# Swap by swap: a nanobody on a bacterial dehydratase

A phenylalanine sits in the middle of this site, on a strand near the target's surface, with its greasy aromatic ring available to a binder. Around it are charged and polar side chains, two cysteines and the loose tail of the chain. The target is 4a-hydroxytetrahydrobiopterin dehydratase from Planctomycetota, an enzyme that helps recycle a pterin cofactor; the stretch used here may be one domain of it.

Target sequence: MTERKRCKPCEGGVPKLTPAEAVEQGKETPLWEIDDESLAITRTFKCNRFTDAVELINKIAEIAEDQGHHPDLHLTGYRNLKVLLTTHAISGLSENDFIVAGDIDRVCGS

The binder is a nanobody, a single antibody domain that makes contact mainly through three loops, CDR1 to CDR3.

Starting nanobody: DVQLQASGGGSVQAGGSLRLSCVASQNIFSKDDSGWYRQVPGSQRERVALINVKFQTTAGSVEGRFTISRDNAKNSIYLQMNNLKPEDSAVYYCRADKRHEYWGQGTQVTVSS

Computed backbone of the complex, before any changes:
């Protein structure tokens, strides 16, 4: 079982992950897709019901508040949830994005 | 004791489709996480798809091409694989009940260019 990591404040002076670094980090979260420019990661869920999607959103919200790092949440078609993680302060990916992705995976795929 | 039987593998040309099936000896897919994994020799098994009572999801590398589904009346889960690529070649395993790690025997998928 992977040890849970804690997000750290990411100030604008810290460089974003390179594509190679993002791929390496993504090995621990293989269900997340790294975008073509390595600036964001996404994961999609096709939920059975609208209330299942809302419940998943609430679980993700708890993770995000606890870590202090928040994804974009896109609920469309009443049951399709797309979760997008990026670090706005550096206009790209940071370790925090992968930490939150891992927390989401543990709640959703455990 | 639960037994899982995976089937449906085979050889196919790139762009083709296959449907894998996993049948359980008992009703175990209806309540707990279930899924498909794949393994290339010398590598660790990687998760390909997950289904539970609330949602289904697939790995980013196969999103839009692979679909997991469940038929509780037949104690079965399925993996529909479309637009297959040579990098999808692997032994595919089904899994049930995360806590007990029930694994099916693998079924070989070979995709030729």
């Amino acid at each position: 079982m992977t040890e849970r990591k804690r997000c750290k404040p990411c100030e604008g002076g810290v460089p974003k992950l390179t594509p190679a670094e993002a791929v390496e980090q993504g090995k621990e979260t293989p269900l997340w897709e790294i975008d073509d420019e390595s600036l964001a990661i996404t994961r999609t869920f096709k939920c059975n019901r609208f209330t299942d999607a809302v419940e998943l959103i609430n679980k993700i919200a708890e993770i995000a508040e606890d870590q202090g790092h928040h994804p974009d949440l896109h609920l469309t078609g009443y049951r399709n949830l797309k979760v997008l993680l990026t670090t706005h302060a550096i206009s790209g990916l940071s370790e925090n994005d992968f930490i939150v992705a891992g927390d989401i995976d543990r709640v959703c795929g455990s | 004791d639960v037994q899982l039987q995976a089937s449906g593998g085979g050889s196919v040309q790139a762009g083709g489709s296959l449907r894998l099936s996993c049948v359980a000896s008992q009703n175990i897919f209806s309540k707990d996480d279930s899924g498909w994994y794949r393994q290339v020799p010398g590598s660790q098994r990687e998760r390909v798809a997950l289904i539970n009572v609330k949602f289904q999801t697939t790995a980013g590398s196969v999103e839009g091409r692979f679909t997991i589904s469940r038929d509780n009346a037949k104690n079965s889960i399925y993996l529909q694989m479309n637009n297959l690529k040579p990098e999808d070649s692997a032994v595919y395993y089904c899994r049930a009940d995360k806590r007990h790690e029930y694994w099916g025997q693998g079924t070989q998928v070979t995709v030729s260019s």

Residues are numbered sequentially along each chain, not by an antibody scheme. The structures are models, and "better" or "worse" below reflects a computed interface score; nobody measured binding here.

The phenylalanine is target Phe45, on a strand running from Arg43 to Cys47. Beside it lie Asn48, the loop with Leu31 and Glu33, the helix residue Asp52, and the tail residues Cys108, Gly109 and Ser110. In the starting design, CDR2 does most of the work: binder Phe55 rests against target Phe45, Cys47 and Cys108, while its neighbors bond to the strand and to Asn48. Each design below changes the running best, which at first is this starting nanobody.

## D33N + F55W

This design paired a CDR1 swap, D33N, with a CDR2 swap, F55W. It was superior by the score and became the running best. Asp33 had only grazed target Cys108 and Gly109, whereas Asn33 formed side-chain hydrogen bonds to the backbone of both. Trp55 kept the three neighbors Phe55 had: Phe45, Cys47 and Cys108. A larger aromatic surface against Phe45 may have helped, as may the new bonds, but the two swaps were never separated.

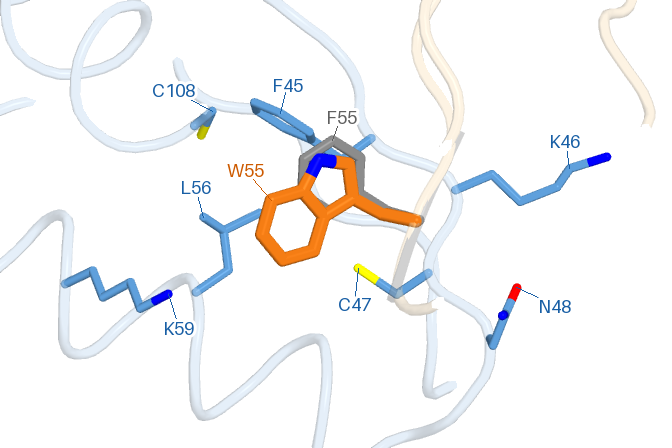
F55W, with the old side chain in gray, the new one in orange and target residues including Phe45, Cys47 and Cys108 in blue. These views use one predicted model apiece and draw its polar contacts as dashes; only those that persist from model to model count as bonds in the text.

## V53R

Here Val53 in CDR2, next to the loop's tip, became a long, positively charged arginine. Predicted affinity stayed about level, so the running best kept its valine. Val53 touches the target through its own backbone, which hydrogen-bonds to target Asn48, and Arg53 kept that bond. The side chain found no lasting partner, which probably explains why so large a change mattered so little.

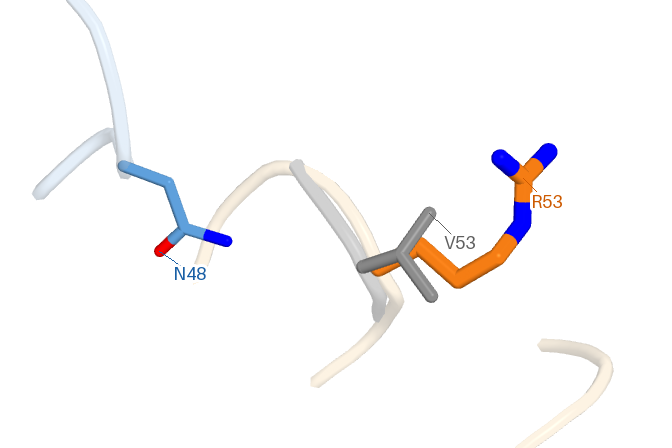
V53R beside target Asn48.

## K98D

In CDR3, this swap turned Lys98 into aspartate, reversing its charge. By the score the design was superior, and Asp98 was carried forward. The contacts don't say why: neither the lysine in the running best nor the new aspartate held a steady contact with the target. Lys98 had bonded to the backbone of target Gly109 in the starting design, but that bond was already gone.

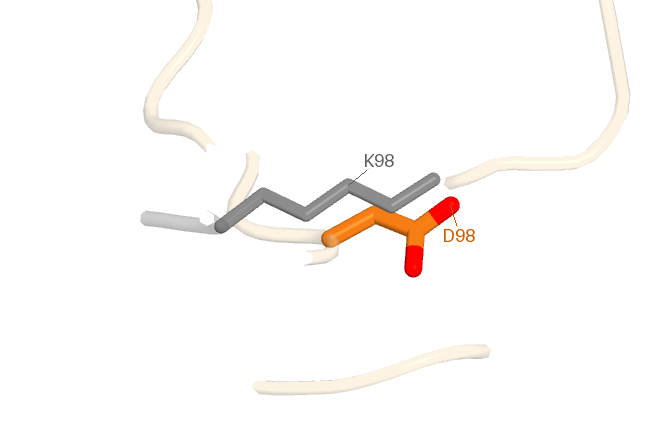
K98D, with no target residue close enough to be drawn.

## A59G

Ala59, at the end of CDR2, faces target Leu31; this design trimmed it to glycine. The score hardly moved, and alanine stayed in the running best. Ala59 had rested against Leu31, and Gly59 made only glancing contact with Leu31 and Pro30. A single methyl group is a small piece of greasy surface, so its loss was probably too minor to register.

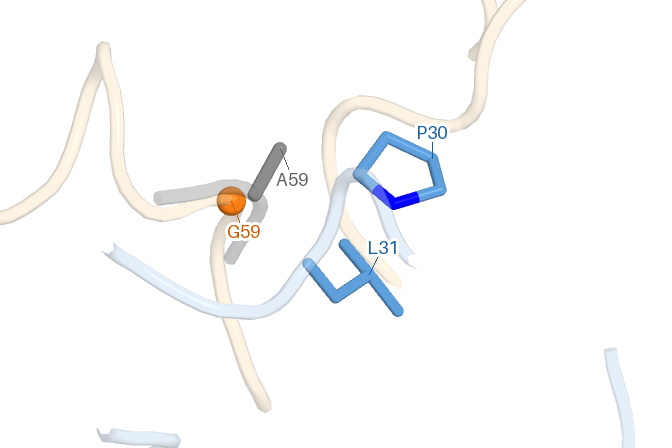
A59G near target Pro30 and Leu31.

## D97F

Next to the earlier CDR3 swap, Asp97 became phenylalanine, trading a negative charge for an aromatic ring. Predicted affinity rose, and Phe97 joined the running best. Neither side chain had a steady target contact of its own. Nearby, binder Asn33 began to rest against target Ser110 as binder Arg47 let go of it. That exchange is too even to account for the gain, so the cause remains open.

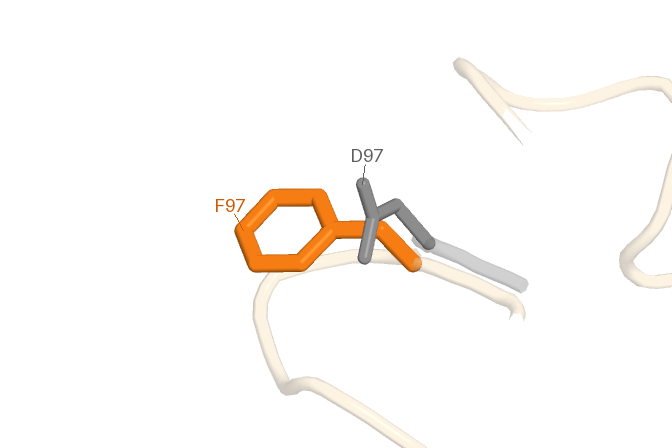
D97F, with no target residue close enough to be drawn.

## V53D + W55Y

Two CDR2 positions changed together: Val53 to aspartate and Trp55 to tyrosine. The design was far inferior by the score, and neither swap was kept. On paper the contacts look healthy. Asp53 kept the backbone bond to target Asn48, and Tyr55 still lay against Phe45, Cys47 and Cys108, adding Leu56 and a side-chain hydrogen bond to the backbone of Cys108. One loss showed up elsewhere, where binder Arg95 no longer bonded to the backbone of Ser110. Whether the aspartate, the tyrosine or both did the harm can't be told.

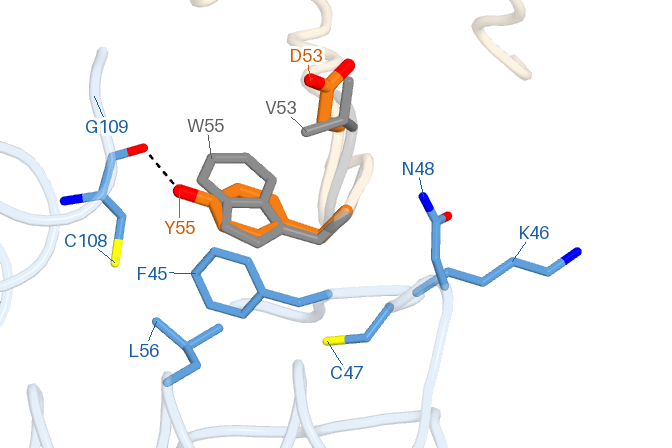
W55Y and V53D, with target residues including Phe45, Cys47, Asn48 and Cys108.

## T57A

Thr57, in the CDR2 stretch that runs beside the target's strand, was cut back to alanine. Predicted affinity fell sharply, and the threonine stayed. Its side chain had hydrogen-bonded to target Arg43 and to the backbone of Thr44 while resting on Phe45. Ala57 only skimmed those three residues. Alanine has no polar group to replace the hydroxyl, so the missing hydrogen bonds are a likely cause.

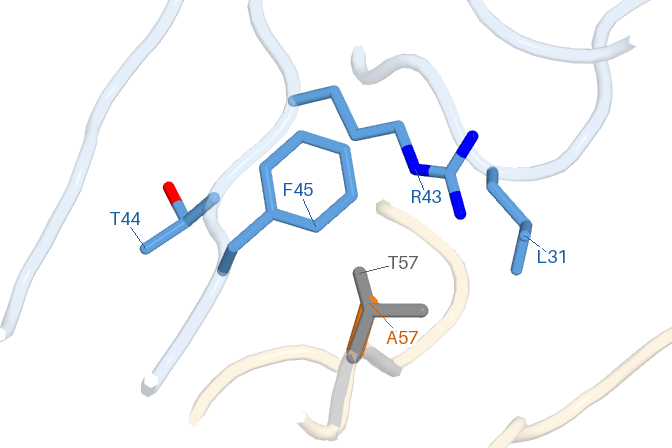
T57A beside target Arg43, Thr44 and Phe45.

## W55I

At the center of CDR2, this design replaced Trp55 with isoleucine, which is greasy but smaller and not aromatic. It was inferior by a wide margin, and the running best kept tryptophan. Trp55 had covered target Phe45, Cys47 and Cys108; with Ile55 the model no longer settled on a dependable placement. With this swap made alone, the result suggests that greasiness is not enough here and that the broad aromatic ring matters.

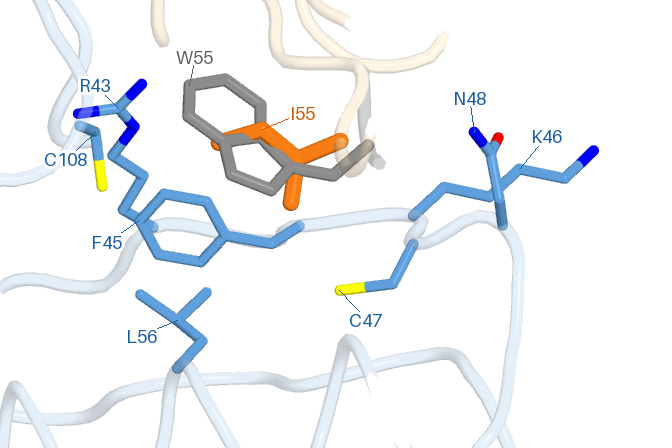
W55I, with target residues including Phe45, Cys47 and Cys108.

## N52G + T58G

Both of these swaps put glycine into CDR2, one at Asn52 and the other at Thr58. A large drop in predicted affinity followed, and both were dropped. Neither original residue did much at the interface: Asn52 lightly touched target Asn48, and Thr58 lightly touched Leu31. In the variant, neither glycine could be placed with confidence. Glycine makes a chain more flexible, so a looser loop is one possible reason, though the swaps can't be judged separately.

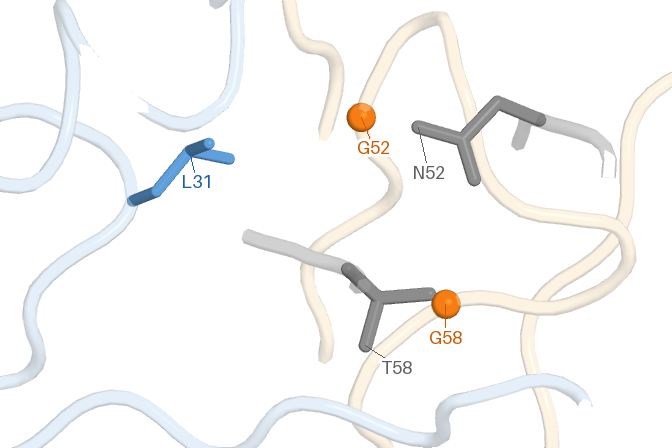
T58G and N52G near target Leu31.

## T57V

Thr57 changed again, this time to valine, which has nearly the same shape but no hydroxyl. The score fell far below the running best, so threonine remained. Val57 rested on target Leu31, Arg43 and Phe45, arguably a fuller greasy contact than before, but the hydrogen bonds to Arg43 and to the backbone of Thr44 were gone. Since size barely changed, lost polarity is the likeliest explanation, and it fits the alanine result too.

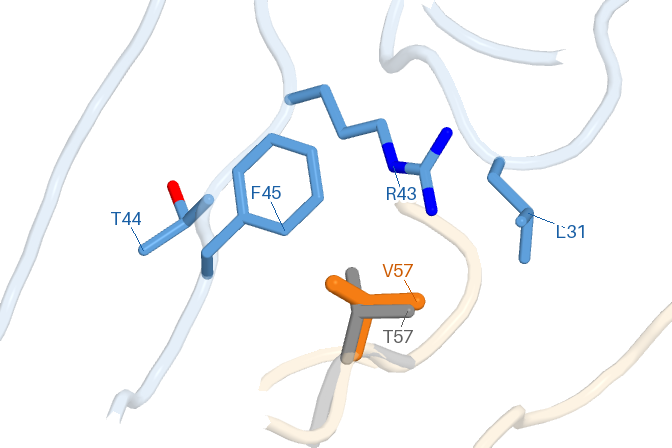
T57V beside target Leu31, Arg43, Thr44 and Phe45.

## K54T + T57Q

This design shortened Lys54 to threonine and lengthened Thr57 to glutamine, both in CDR2. It was superior by the score, and both swaps entered the running best. Thr54 kept the backbone bonding with target Asn48 and the contact with Asp52, but gave up the lysine's salt bridge with Glu55. Gln57 hydrogen-bonded to Arg43, as the threonine had, and reached the backbone of Leu31 instead of Thr44. In CDR1, binder Asp32 gained a hydrogen bond to the backbone of Ser110. Gln57 stays polar, which may be why it was tolerated, but the credit can't be divided.

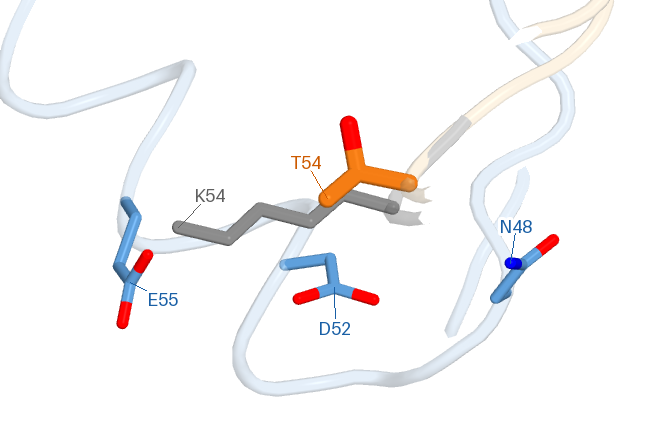
K54T near target Asn48, Asp52 and Glu55.

## N52T

Asn52 in CDR2 became threonine, with nothing else altered. Predicted affinity dropped steeply, and asparagine was retained. Asn52 had no more than light contact with target Asn48 and Cys108, and the model could not place Thr52 reliably. So slight a contact doesn't explain so large a loss. Asn52 may matter more to the loop's own shape than to the target, but that is a guess.

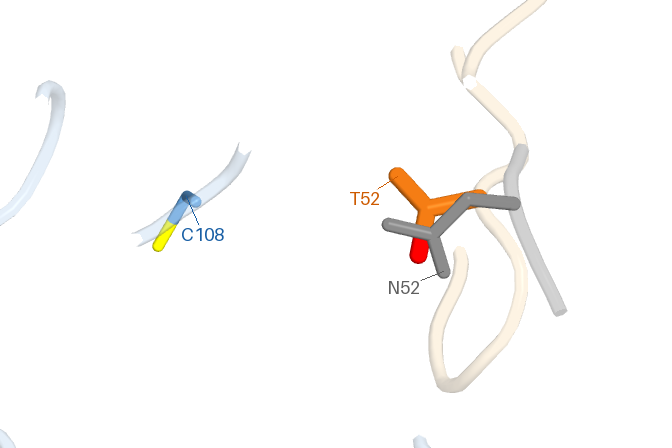
N52T laid onto the earlier design's pose, near target Cys108.

## D32W

In CDR1, Asp32 was exchanged for tryptophan, a bulky aromatic in place of a small acid. The result was far inferior by the score, and Asp32 stayed. Its side chain had hydrogen-bonded to the backbone of target Ser110 and rested against that residue. Trp32 had no trustworthy placement in the model. Tryptophan is much larger and cannot reproduce the acid's charge, a likely reason for the poor fit.

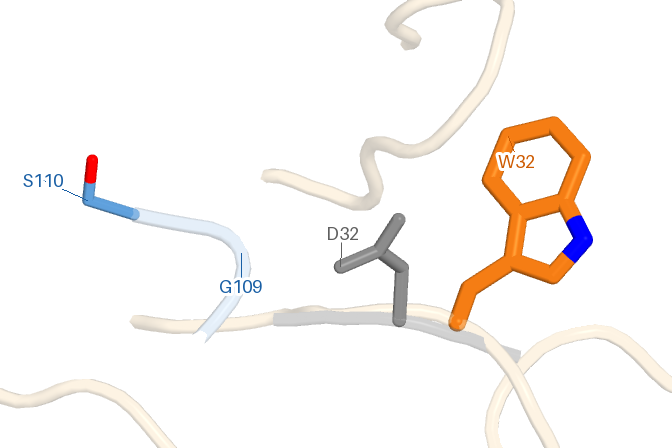
D32W near target Gly109 and Ser110.

## N33I + W55F

This pair changed Asn33 in CDR1 to isoleucine and Trp55 in CDR2 to phenylalanine, the residue found there at the start. Predicted affinity fell a long way, and neither swap was kept. Asn33 had bonded through its side chain to the backbone of target Cys108, which isoleucine, having no polar group, cannot do. Trp55 had covered Phe45, Cys47 and Cys108. Neither replacement was placed confidently, and the share of the damage due to each is unknown.

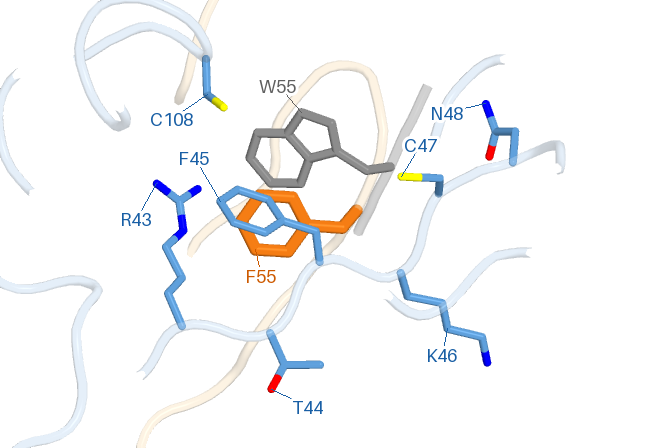
W55F, with target residues including Phe45, Cys47 and Cys108.

## A59M + R95L

Ala59 in CDR2 grew into methionine, while Arg95 at the base of CDR3 became leucine. The design scored far below the running best, which was left unchanged. Met59 did gain contact with target Leu31, where Ala59 had only brushed Glu33. Leu95, however, lost the side-chain hydrogen bond that Arg95 made to the backbone of Ser110, and binder Asp32 drew away from Ser110 as well. The lost bond is a plausible cause, but this pair alone can't clear the methionine.

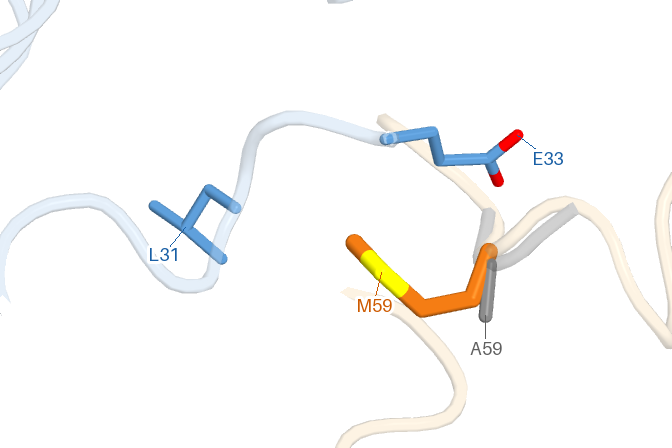
A59M near target Leu31 and Glu33.

## R95I

Arg95 was changed on its own here, to isoleucine. Again predicted affinity fell heavily, and arginine was kept. The hydrogen bond to the backbone of target Ser110 vanished, and so did binder Asp32's bond to the same residue and Asn33's contact with Gly109. A greasy side chain can't replace arginine's polar, charged group, which probably explains the loss and makes the same fault likely in the leucine design.

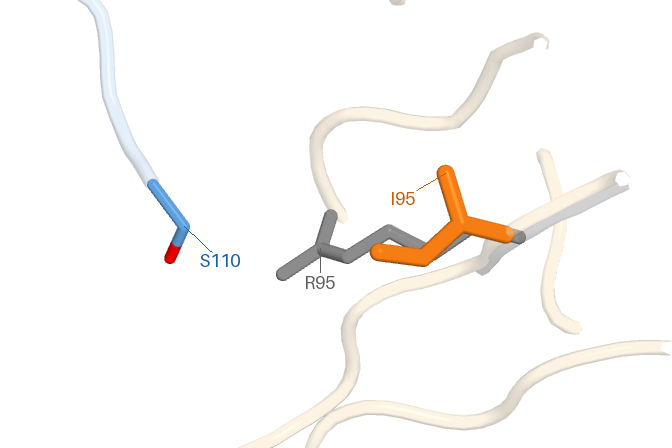
R95I near target Ser110.

## D32E + N52W

The two swaps here lengthened Asp32 to glutamate in CDR1 and put tryptophan at Asn52 in CDR2. The design was far inferior by the score, and the running best stood. Asp32 had held the backbone of target Ser110, while Asn52 had only light contacts with Asn48 and Cys108. Neither new side chain had a dependable placement. Glutamate keeps the charge but is longer; whether that hurt, or the bulky tryptophan did, remains unresolved.

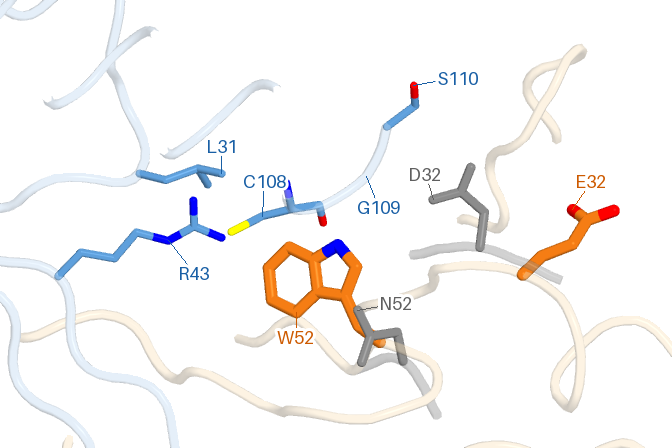
N52W and D32E laid onto the earlier design's pose, with target residues including Leu31, Arg43, Cys108 and Ser110.

## The overall best

The best design is the one that took in K54T + T57Q. It carries six changes from the start, D33N, K54T, F55W, T57Q, D97F and K98D, and its predicted affinity is far higher than the starting nanobody's.

Best nanobody: DVQLQASGGGSVQAGGSLRLSCVASQNIFSKDNSGWYRQVPGSQRERVALINVTWQQTAGSVEGRFTISRDNAKNSIYLQMNNLKPEDSAVYYCRAFDRHEYWGQGTQVTVSS

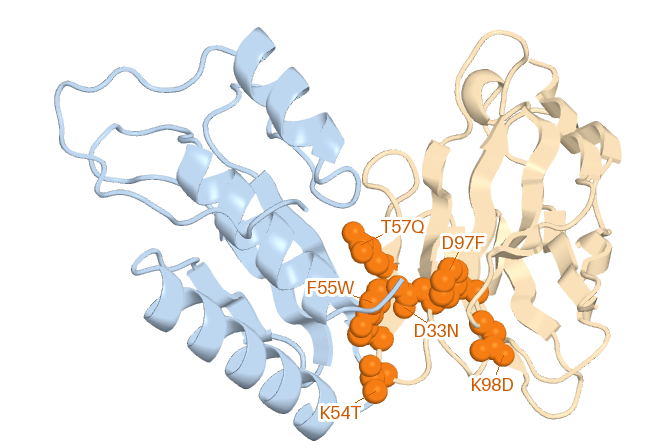
The whole complex, with the target in pale blue, the binder in pale orange and the side chains that differ from the start as orange spheres.

## What this target wants from a binder

The predictions favor a broad aromatic at binder position 55, over target Phe45, Cys47 and Cys108. Tryptophan is the best choice seen. Isoleucine failed alone; tyrosine and phenylalanine failed only in company, so the case against them is weaker.

Beside it, position 57 wants a polar side chain that can hydrogen-bond to Arg43 and a nearby backbone. Threonine and glutamine both served, while alanine and valine cost a great deal. Position 54 accepts threonine, at least alongside Gln57, even without the salt bridge to Glu55.

The target's tail calls for polar partners. Arg95 and Asp32 both reach the backbone of Ser110, and Asn33 reaches that of Cys108. Greasy replacements at 95 and a tryptophan at 32 are best avoided; isoleucine at 33 is suspect but was never tried alone.

Asn52 is worth leaving alone, even though its contacts are slight: threonine there failed by itself, and glycine and tryptophan failed in pairs. Position 53 works through its backbone and tolerates arginine, with aspartate in doubt. Position 59 tolerates glycine. In CDR3, Phe97 and Asp98 are favored for reasons the contacts leave unclear, although in the best design Phe97 does rest against Ser110.